A surface that mixes exposed hydrocarbon with scattered charges poses a twofold chemical problem: a binder must cover the nonpolar patches closely without stranding the polar groups around them. The site considered here, a largely helical face of an ABM domain-containing protein from Strophariaceae, was of this kind, and it was addressed with a 77-residue minibinder. All structures and changes in binding were computed with a predictive model, and none was measured in the laboratory.

Target sequence: MPIHEIIMFNASEAFATDPAGTLKPAAEFFSKTGGCLGVWGGIAEEEKTGYIVIAWETFEHHQAIMDAPGYPGTTGLAPVFAGETKKVYHVELTESPDEALSMPTTEILSMSLKKNKTRADLAGALDILTARLTAEEGCSNTYAWGQTREDPNRTVYLFLGWESTKRHFAIVGQRSYSDDILNLFSQVDIKMLHIGFNKVV

Starting binder sequence: MKSEERKIMDEKMDEFEELSLKLIESGKATEEKLNEIAEETAKDLPEDLRKANMFLPGIVIYIFKEDGGKVDFDEFQ

Predicted complex (target, then binder):
Amino acid sequence: MPIHEIIMFNASEAFATDPAGTLKPAAEFFSKTGGCLGVWGGIAEEEKTGYIVIAWETFEHHQAIMDAPGYPGTTGLAPVFAGETKKVYHVELTESPDEALSMPTTEILSMSLKKNKTRADLAGALDILTARLTAEEGCSNTYAWGQTREDPNRTVYLFLGWESTKRHFAIVGQRSYSDDILNLFSQVDIKMLHIGFNKVV
Amino acid sequence: MKSEERKIMDEKMDEFEELSLKLIESGKATEEKLNEIAEETAKDLPEDLRKANMFLPGIVIYIFKEDGGKVDFDEFQ
């Protein structure tokens, strides 16, 4: 089962201006890297945070790169970063996020379980809300979500695709969605971002 | 959520929509002023309800900015 690395960082001016172009050195490296299944990069609409997603056949394929001589310089990622602030998670997703990542806008939810809430509680809330959303015009037909390896008891990511952020908000702003959205908010603290990803591998 | 808490939150959402629509129709709306309305209408809610209540205003403000200062509140019915 593939594992998805998510890199979150303060974007360099180069990456903010030309994400795909700035990713060319990394794309060259990762396209030749065994176990790398894809690389996406983009900027969050809400803030100047850069996001890179790397699909790995296994965590061990990524670990091998991290253990190799010259890491992290070998990856070619240095041009995307504005300094030292970055976070890296490995997410064990329920299914492929490829459809969500291919849409003009990818919704990423970063979720933290509230006290006394469980993965099962969250799964129930998502199953209600997200089943409705994937039936809406302009939403992807699938979504992917899962816990991180780094913080498996608390930190959860979700990927859902939209034709635009405006379309997403026009749908979820309808009063008929309020109960399902409030149910989700009762399970987790949420940060929601919208990213137009560029697939470079 | 208790039904009383939900009723209060719906009333604050309705208040936000009413005040925001008036400001938008006057031609004087700005993102800053709409955020001030959102914060004012939510200020008396318990902390957890305040965070949830700010979701709808955030959506409205986004659409306001994207549509050149226009929002169709009937779309949210």

In the starting model, the binder's third helix lay across the target's Phe169, Val172, Ile181 and Phe185, while its first helix met the target's Arg175, Asp179 and Leu182. Each mutant was made from, and compared with, the best design so far.

The first mutant, I63H, changed a third-helix isoleucine that had no steady contact with the target. It was a poorer predicted binder and was set aside. His63 reached the target's Phe169 and Ala170, but the neighbouring binder residue Tyr62 lost its hydrogen bond and packing with the target's Glu45. In this setting, the new contact may have cost a more valuable one.

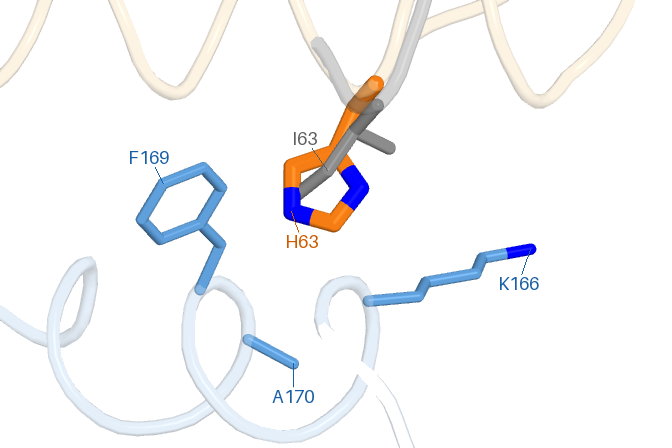
The I63H swap beside target Lys166, Phe169 and Ala170, with the old side chain in gray, the new one in orange and target residues in blue. Only one of the repeated predictions is pictured each time, with dashes for its possible hydrogen bonds; only those that persist from model to model count as bonds in the text.

D67N removed the charge from a third-helix aspartate that formed a salt bridge with the target's Lys166. The swap was expected to reduce affinity, and Asp67 stayed. Asparagine still hydrogen-bonded to the lysine, but a neutral amide probably could not replace the attraction between opposite charges.

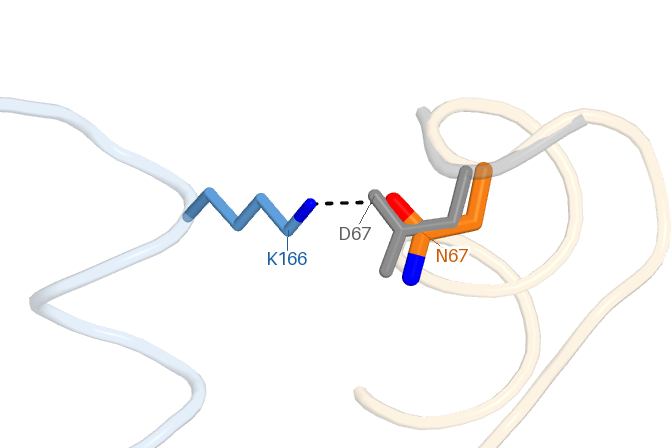
The D67N swap beside target Lys166.

At the binder's N-terminus, M1F replaced a methionine resting against the target's Leu182. This was predicted to be advantageous and was carried forward. Phe1 touched the target's Phe185 and Ser186 as well as Leu182, suggesting that the ring covered this patch more fully. The binder's Met13 also reached Leu182, and its Asp48 formed a salt bridge with the target's Lys114, although it came near the like-charged Asp189.

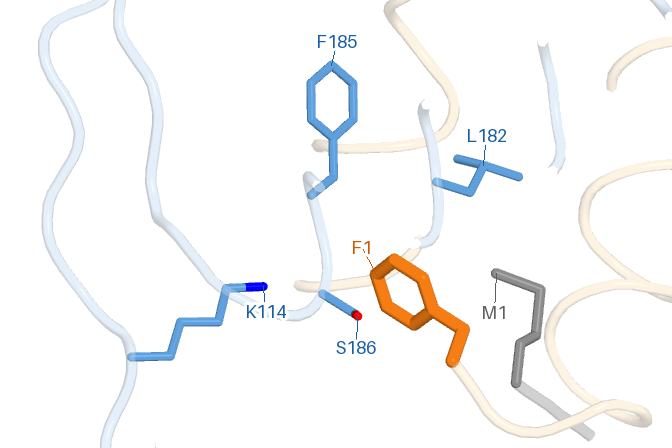
The M1F swap with target Lys114, Leu182, Phe185 and Ser186.

L56M altered a third-helix leucine that only grazed the target's Gly173 and Arg175. It was predicted to be tolerated, with no clear gain, and was not adopted. The flexible methionine settled against Gly173, but that contact alone apparently added little.

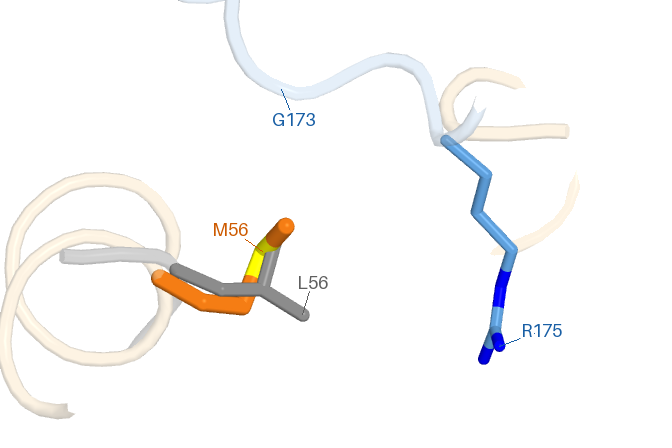
The L56M swap near target Gly173 and Arg175.

The same swap was then paired with E75L, at a glutamate in the binder's C-terminal loop that brushed the target's Gln174. The pair was expected to enhance affinity, and both swaps were kept. Met56 again lay against Gly173, while Leu75 made only glancing contact with the target's Ala170 and Gln174. The binder's Phe55 gained the target's Met192, and Met13 left Leu182. Since L56M alone had been neutral, E75L seemed to make the difference, by itself or together with Met56, though its slight contacts did not explain how.

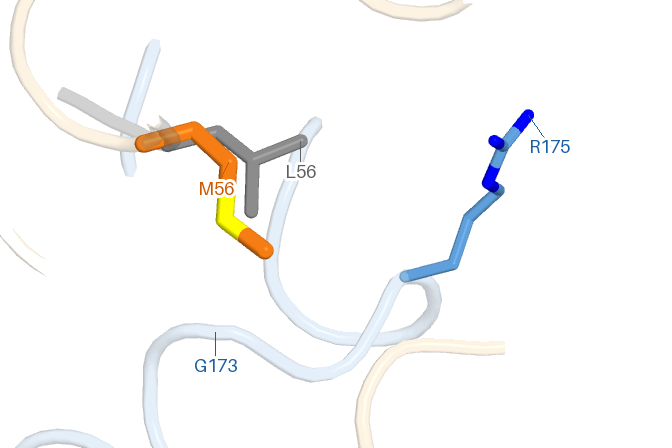
The L56M swap of the double mutant, near target Gly173 and Arg175.

I59A shortened a third-helix isoleucine that sat against the target's Phe169 and Val172. This was expected to hurt, so the isoleucine was retained. Alanine held on to Phe169 but not Val172. Despite some new packing elsewhere, the binder's Phe55 lost Met192 and its Phe76 lost a backbone hydrogen bond to the target's Arg175. The smaller side chain may have left space that nothing nearby could use.

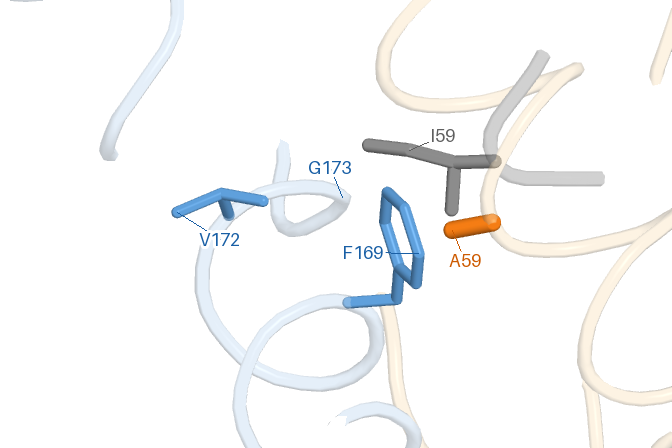
The I59A swap with target Phe169, Val172 and Gly173.

The next mutant combined I59A and I63H, replacing both the isoleucine on Phe169 and Val172 and the one without a steady partner. It was a better predicted binder and became the best design so far, although each swap had been unfavorable singly. Ala59 kept Phe169, while His63 lay against the target's Lys166 and Ala170 and hydrogen-bonded to the Lys166 backbone. The binder's first helix gained contacts with the target's Arg175, Ser178 and Leu182, as Phe1 withdrew from Phe185 and Ser186. Positions 59 and 63 lie one helical turn apart, so the small alanine plausibly let the helix settle where histidine could reach the target backbone.

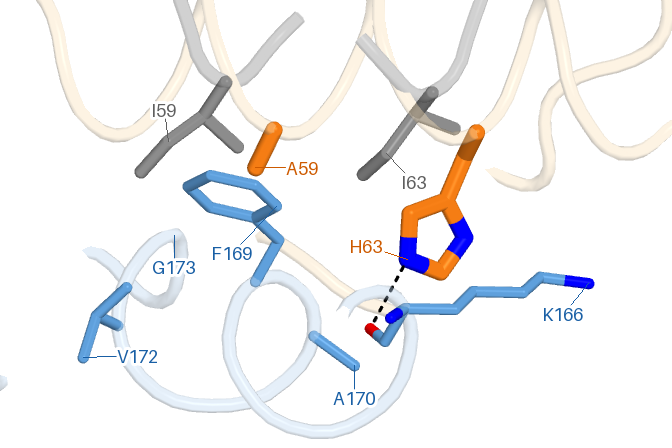
The I59A and I63H swaps with target Lys166, Phe169, Ala170, Val172 and Gly173.

P57F replaced a proline within the third helix that made no lasting contact with the target. The swap was expected to help and was retained. Phe57 had no steady target partner either, but the binder's Phe55 gained Phe169 and its Met56 gained Ser178 and Ile181, while its Ala52 and Phe76 lost Ile181 and Ala170, respectively. The effect was presumably indirect: proline interrupts helical hydrogen bonding, and replacing it may have seated the neighbouring side chains better.

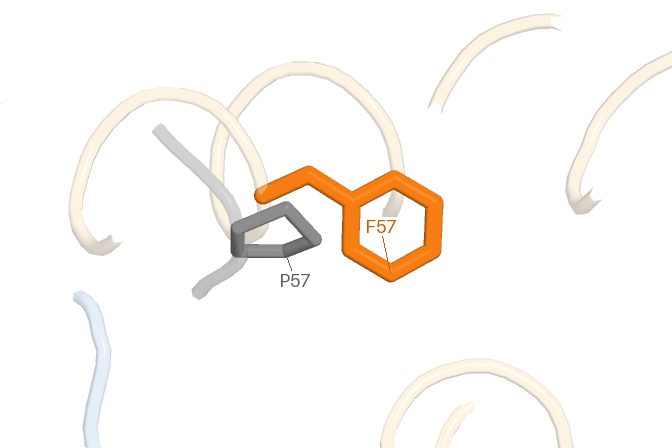
The P57F swap, with no target residue close enough to be drawn.

E17I and F76H were introduced together, at a first-helix glutamate salt-bridged to the target's Arg175 and a loop phenylalanine lying on the target's Gly173. The combination was predicted to be damaging and was dropped. Ile17 scarcely reached the arginine. His76 made hydrogen bonds with the Gly173 backbone and with Arg175, but the binder's His63 lost one it had by then formed to the Ala170 backbone. The missing salt bridge, the more polar ring or both could have been responsible.

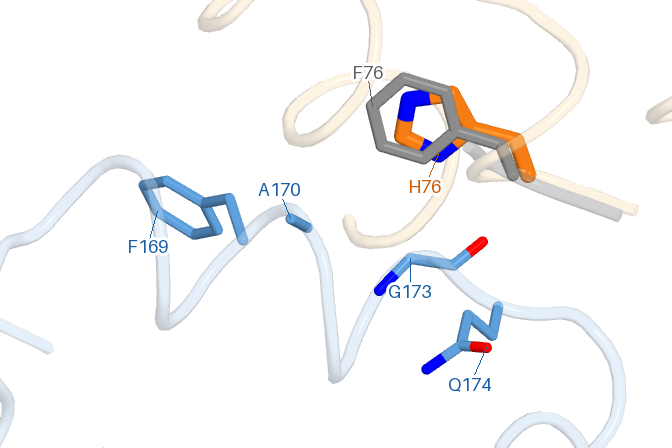
The F76H swap with target Phe169, Ala170, Gly173 and Gln174.

Another mutant joined K51R to F76Y. The binder's Lys51, in the third helix, had leaned on the target's Phe185 and paired with Asp189, while Phe76 covered Gly173. This was a poorer predicted binder, and neither swap was kept. Arg51 preserved the lysine's contacts and hydrogen-bonded to the target backbone at Phe185 and Val188, but approached the positively charged Lys114. Tyr76 touched Ala170 as well as Gly173, and His63 again lost its bond to Ala170. Either charge repulsion or that disturbance might have outweighed the added contacts.

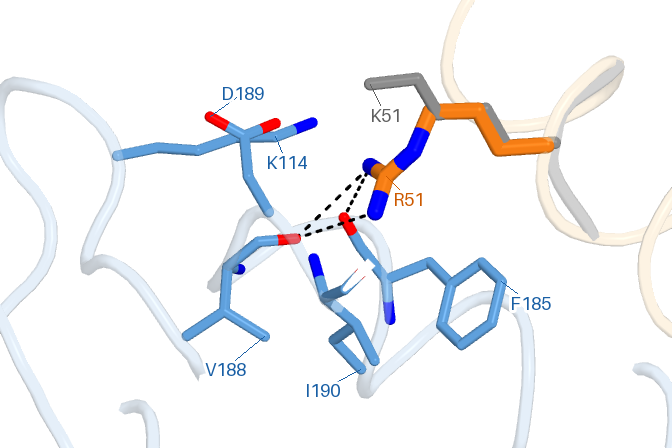
The K51R swap with target Lys114, Phe185, Val188 and Asp189.

A59I restored isoleucine where the binder's alanine touched Phe169. The reversion was expected to reduce affinity, so Ala59 remained. Ile59 contacted the target's Phe169, Val172 and Gly173, yet the binder's Met56 lost Ser178 and Ile181, and its Met9 lost Leu182. Bulk that had been useful alongside Ile63 now seemed to prop the surfaces apart, supporting the idea that positions 59 and 63 were coupled.

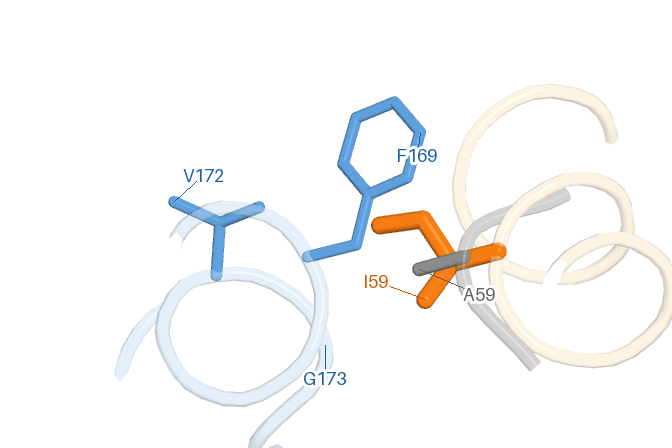
The A59I swap with target Phe169, Val172 and Gly173.

K51R, at the lysine on Phe185 and Asp189, was also tested with M13A, which trimmed a first-helix methionine only loosely touching the target's Gly173 and Arg175. Predicted affinity was essentially unchanged, and the pair was not adopted. Ala13 just brushed Arg175. Arg51 made the same backbone hydrogen bonds and again neared Lys114, this time without the Asp189 salt bridge. The result hinted that F76Y had caused the earlier decline, although neither mutant isolated it.

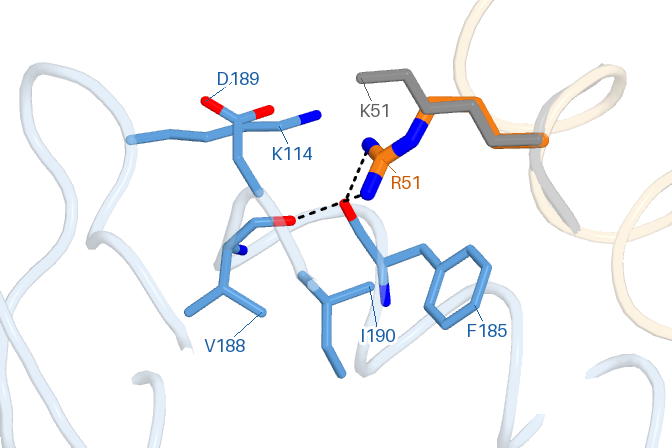
The K51R swap, made alongside M13A, with target Lys114, Phe185, Val188 and Asp189.

E5A shortened a first-helix glutamate that rested on the target's Leu182. It was predicted to be tolerated but offered no advantage, so Glu5 stayed. Alanine only skimmed the target's Asp179 and Leu182, suggesting that the original contact was dispensable, perhaps because other binder residues also covered the leucine.

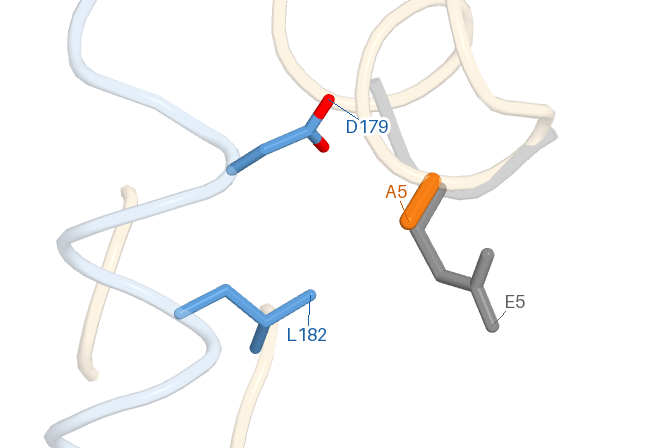
The E5A swap near target Asp179 and Leu182.

F76M exchanged the binder's ring over Gly173 for a flexible chain. This was expected to hurt and was discarded. Met76 still touched Gly173, but the binder's Tyr62 lost its packing on the target's Glu45, and its Glu47 drew near the target's like-charged Asp189. A flat, nonpolar ring may suit the exposed backbone at a glycine and help hold the binder in position.

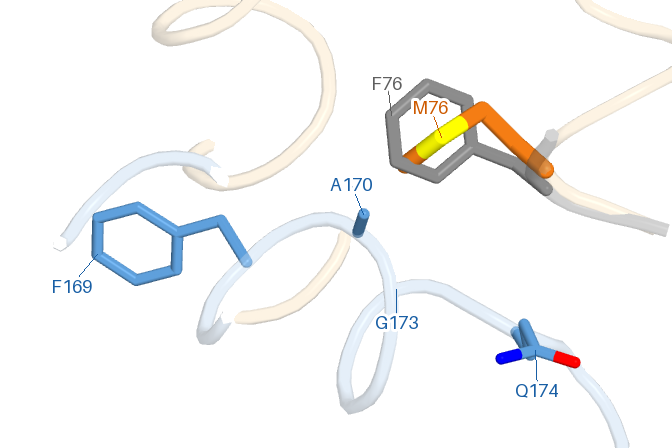
The F76M swap with target Phe169, Ala170, Gly173 and Gln174.

H63Q was combined with F76D. The binder's His63 had lain against the target's Lys166, Phe169 and Ala170 and hydrogen-bonded to the backbone of Lys166 and Ala170, while Phe76 covered Gly173. The mutant was a far poorer predicted binder and was rejected. Gln63 made no steady contact, Asp76 merely grazed Arg175, and Tyr62 no longer packed against Glu45. Removing both rings probably uncovered much of this end of the site, though the loss could not be apportioned between them.

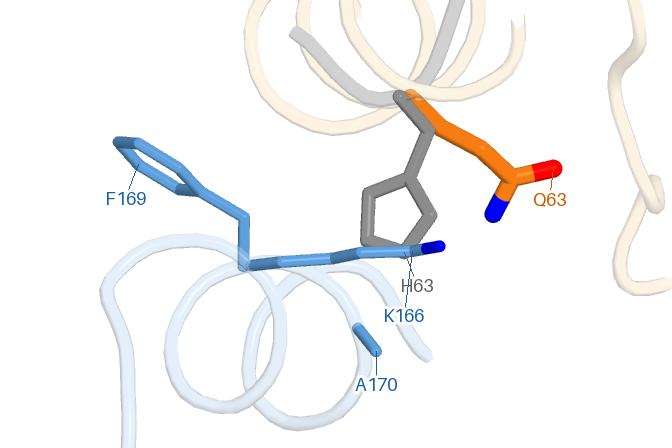
The H63Q swap with target Lys166, Phe169 and Ala170.

The best design overall carried M1F, L56M, P57F, I59A, I63H and E75L. It was a far better predicted binder than the starting design, and its interface was modelled with confidence.

Final binder sequence: FKSEERKIMDEKMDEFEELSLKLIESGKATEEKLNEIAEETAKDLPEDLRKANMFMFGAVIYHFKEDGGKVDFDLFQ

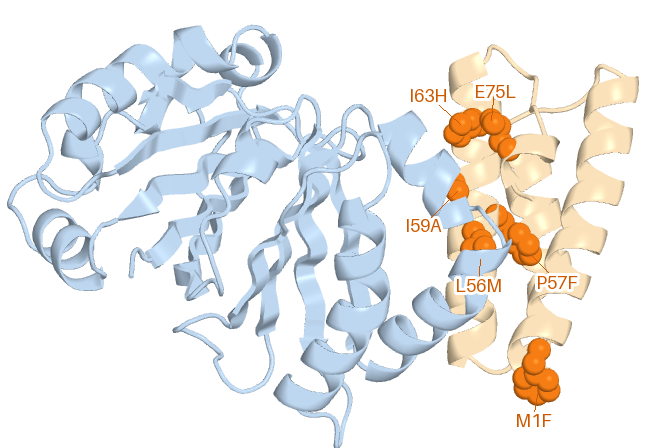
The final complex, with the target in pale blue, the binder in pale orange and the side chains that differ from the start as orange spheres.

For this target, the predictions favored a nonpolar centre on the binder's third helix, with Phe55 spanning the target's Phe169, Val172, Ile181, Phe185 and Met192, and Met56 over Gly173, Ser178 and Ile181. Beside them, they favored a small residue at binder position 59 together with a histidine at 63 that could bond to the target backbone, and phenylalanine rather than proline at 57. The binder's Tyr62 engaged the target's Glu45, and Phe76 covered Gly173. Phe1 and Leu75 came in with predicted gains, though neither held a steady contact in the final model.

Around the rim, the favored design matched charges: binder Asp67 with target Lys166, Asp14 and Glu17 with Arg175, Asp48 with Lys114, and Lys51 with Asp189. Only the first of these pairs was tested in isolation. The predictions argued against neutralizing Asp67, changing 59 or 63 without the other, and replacing Phe76, since every mutant lacking that residue was a poorer predicted binder. Extra contacts at one position were expected to help only when the rest of the interface could accommodate them.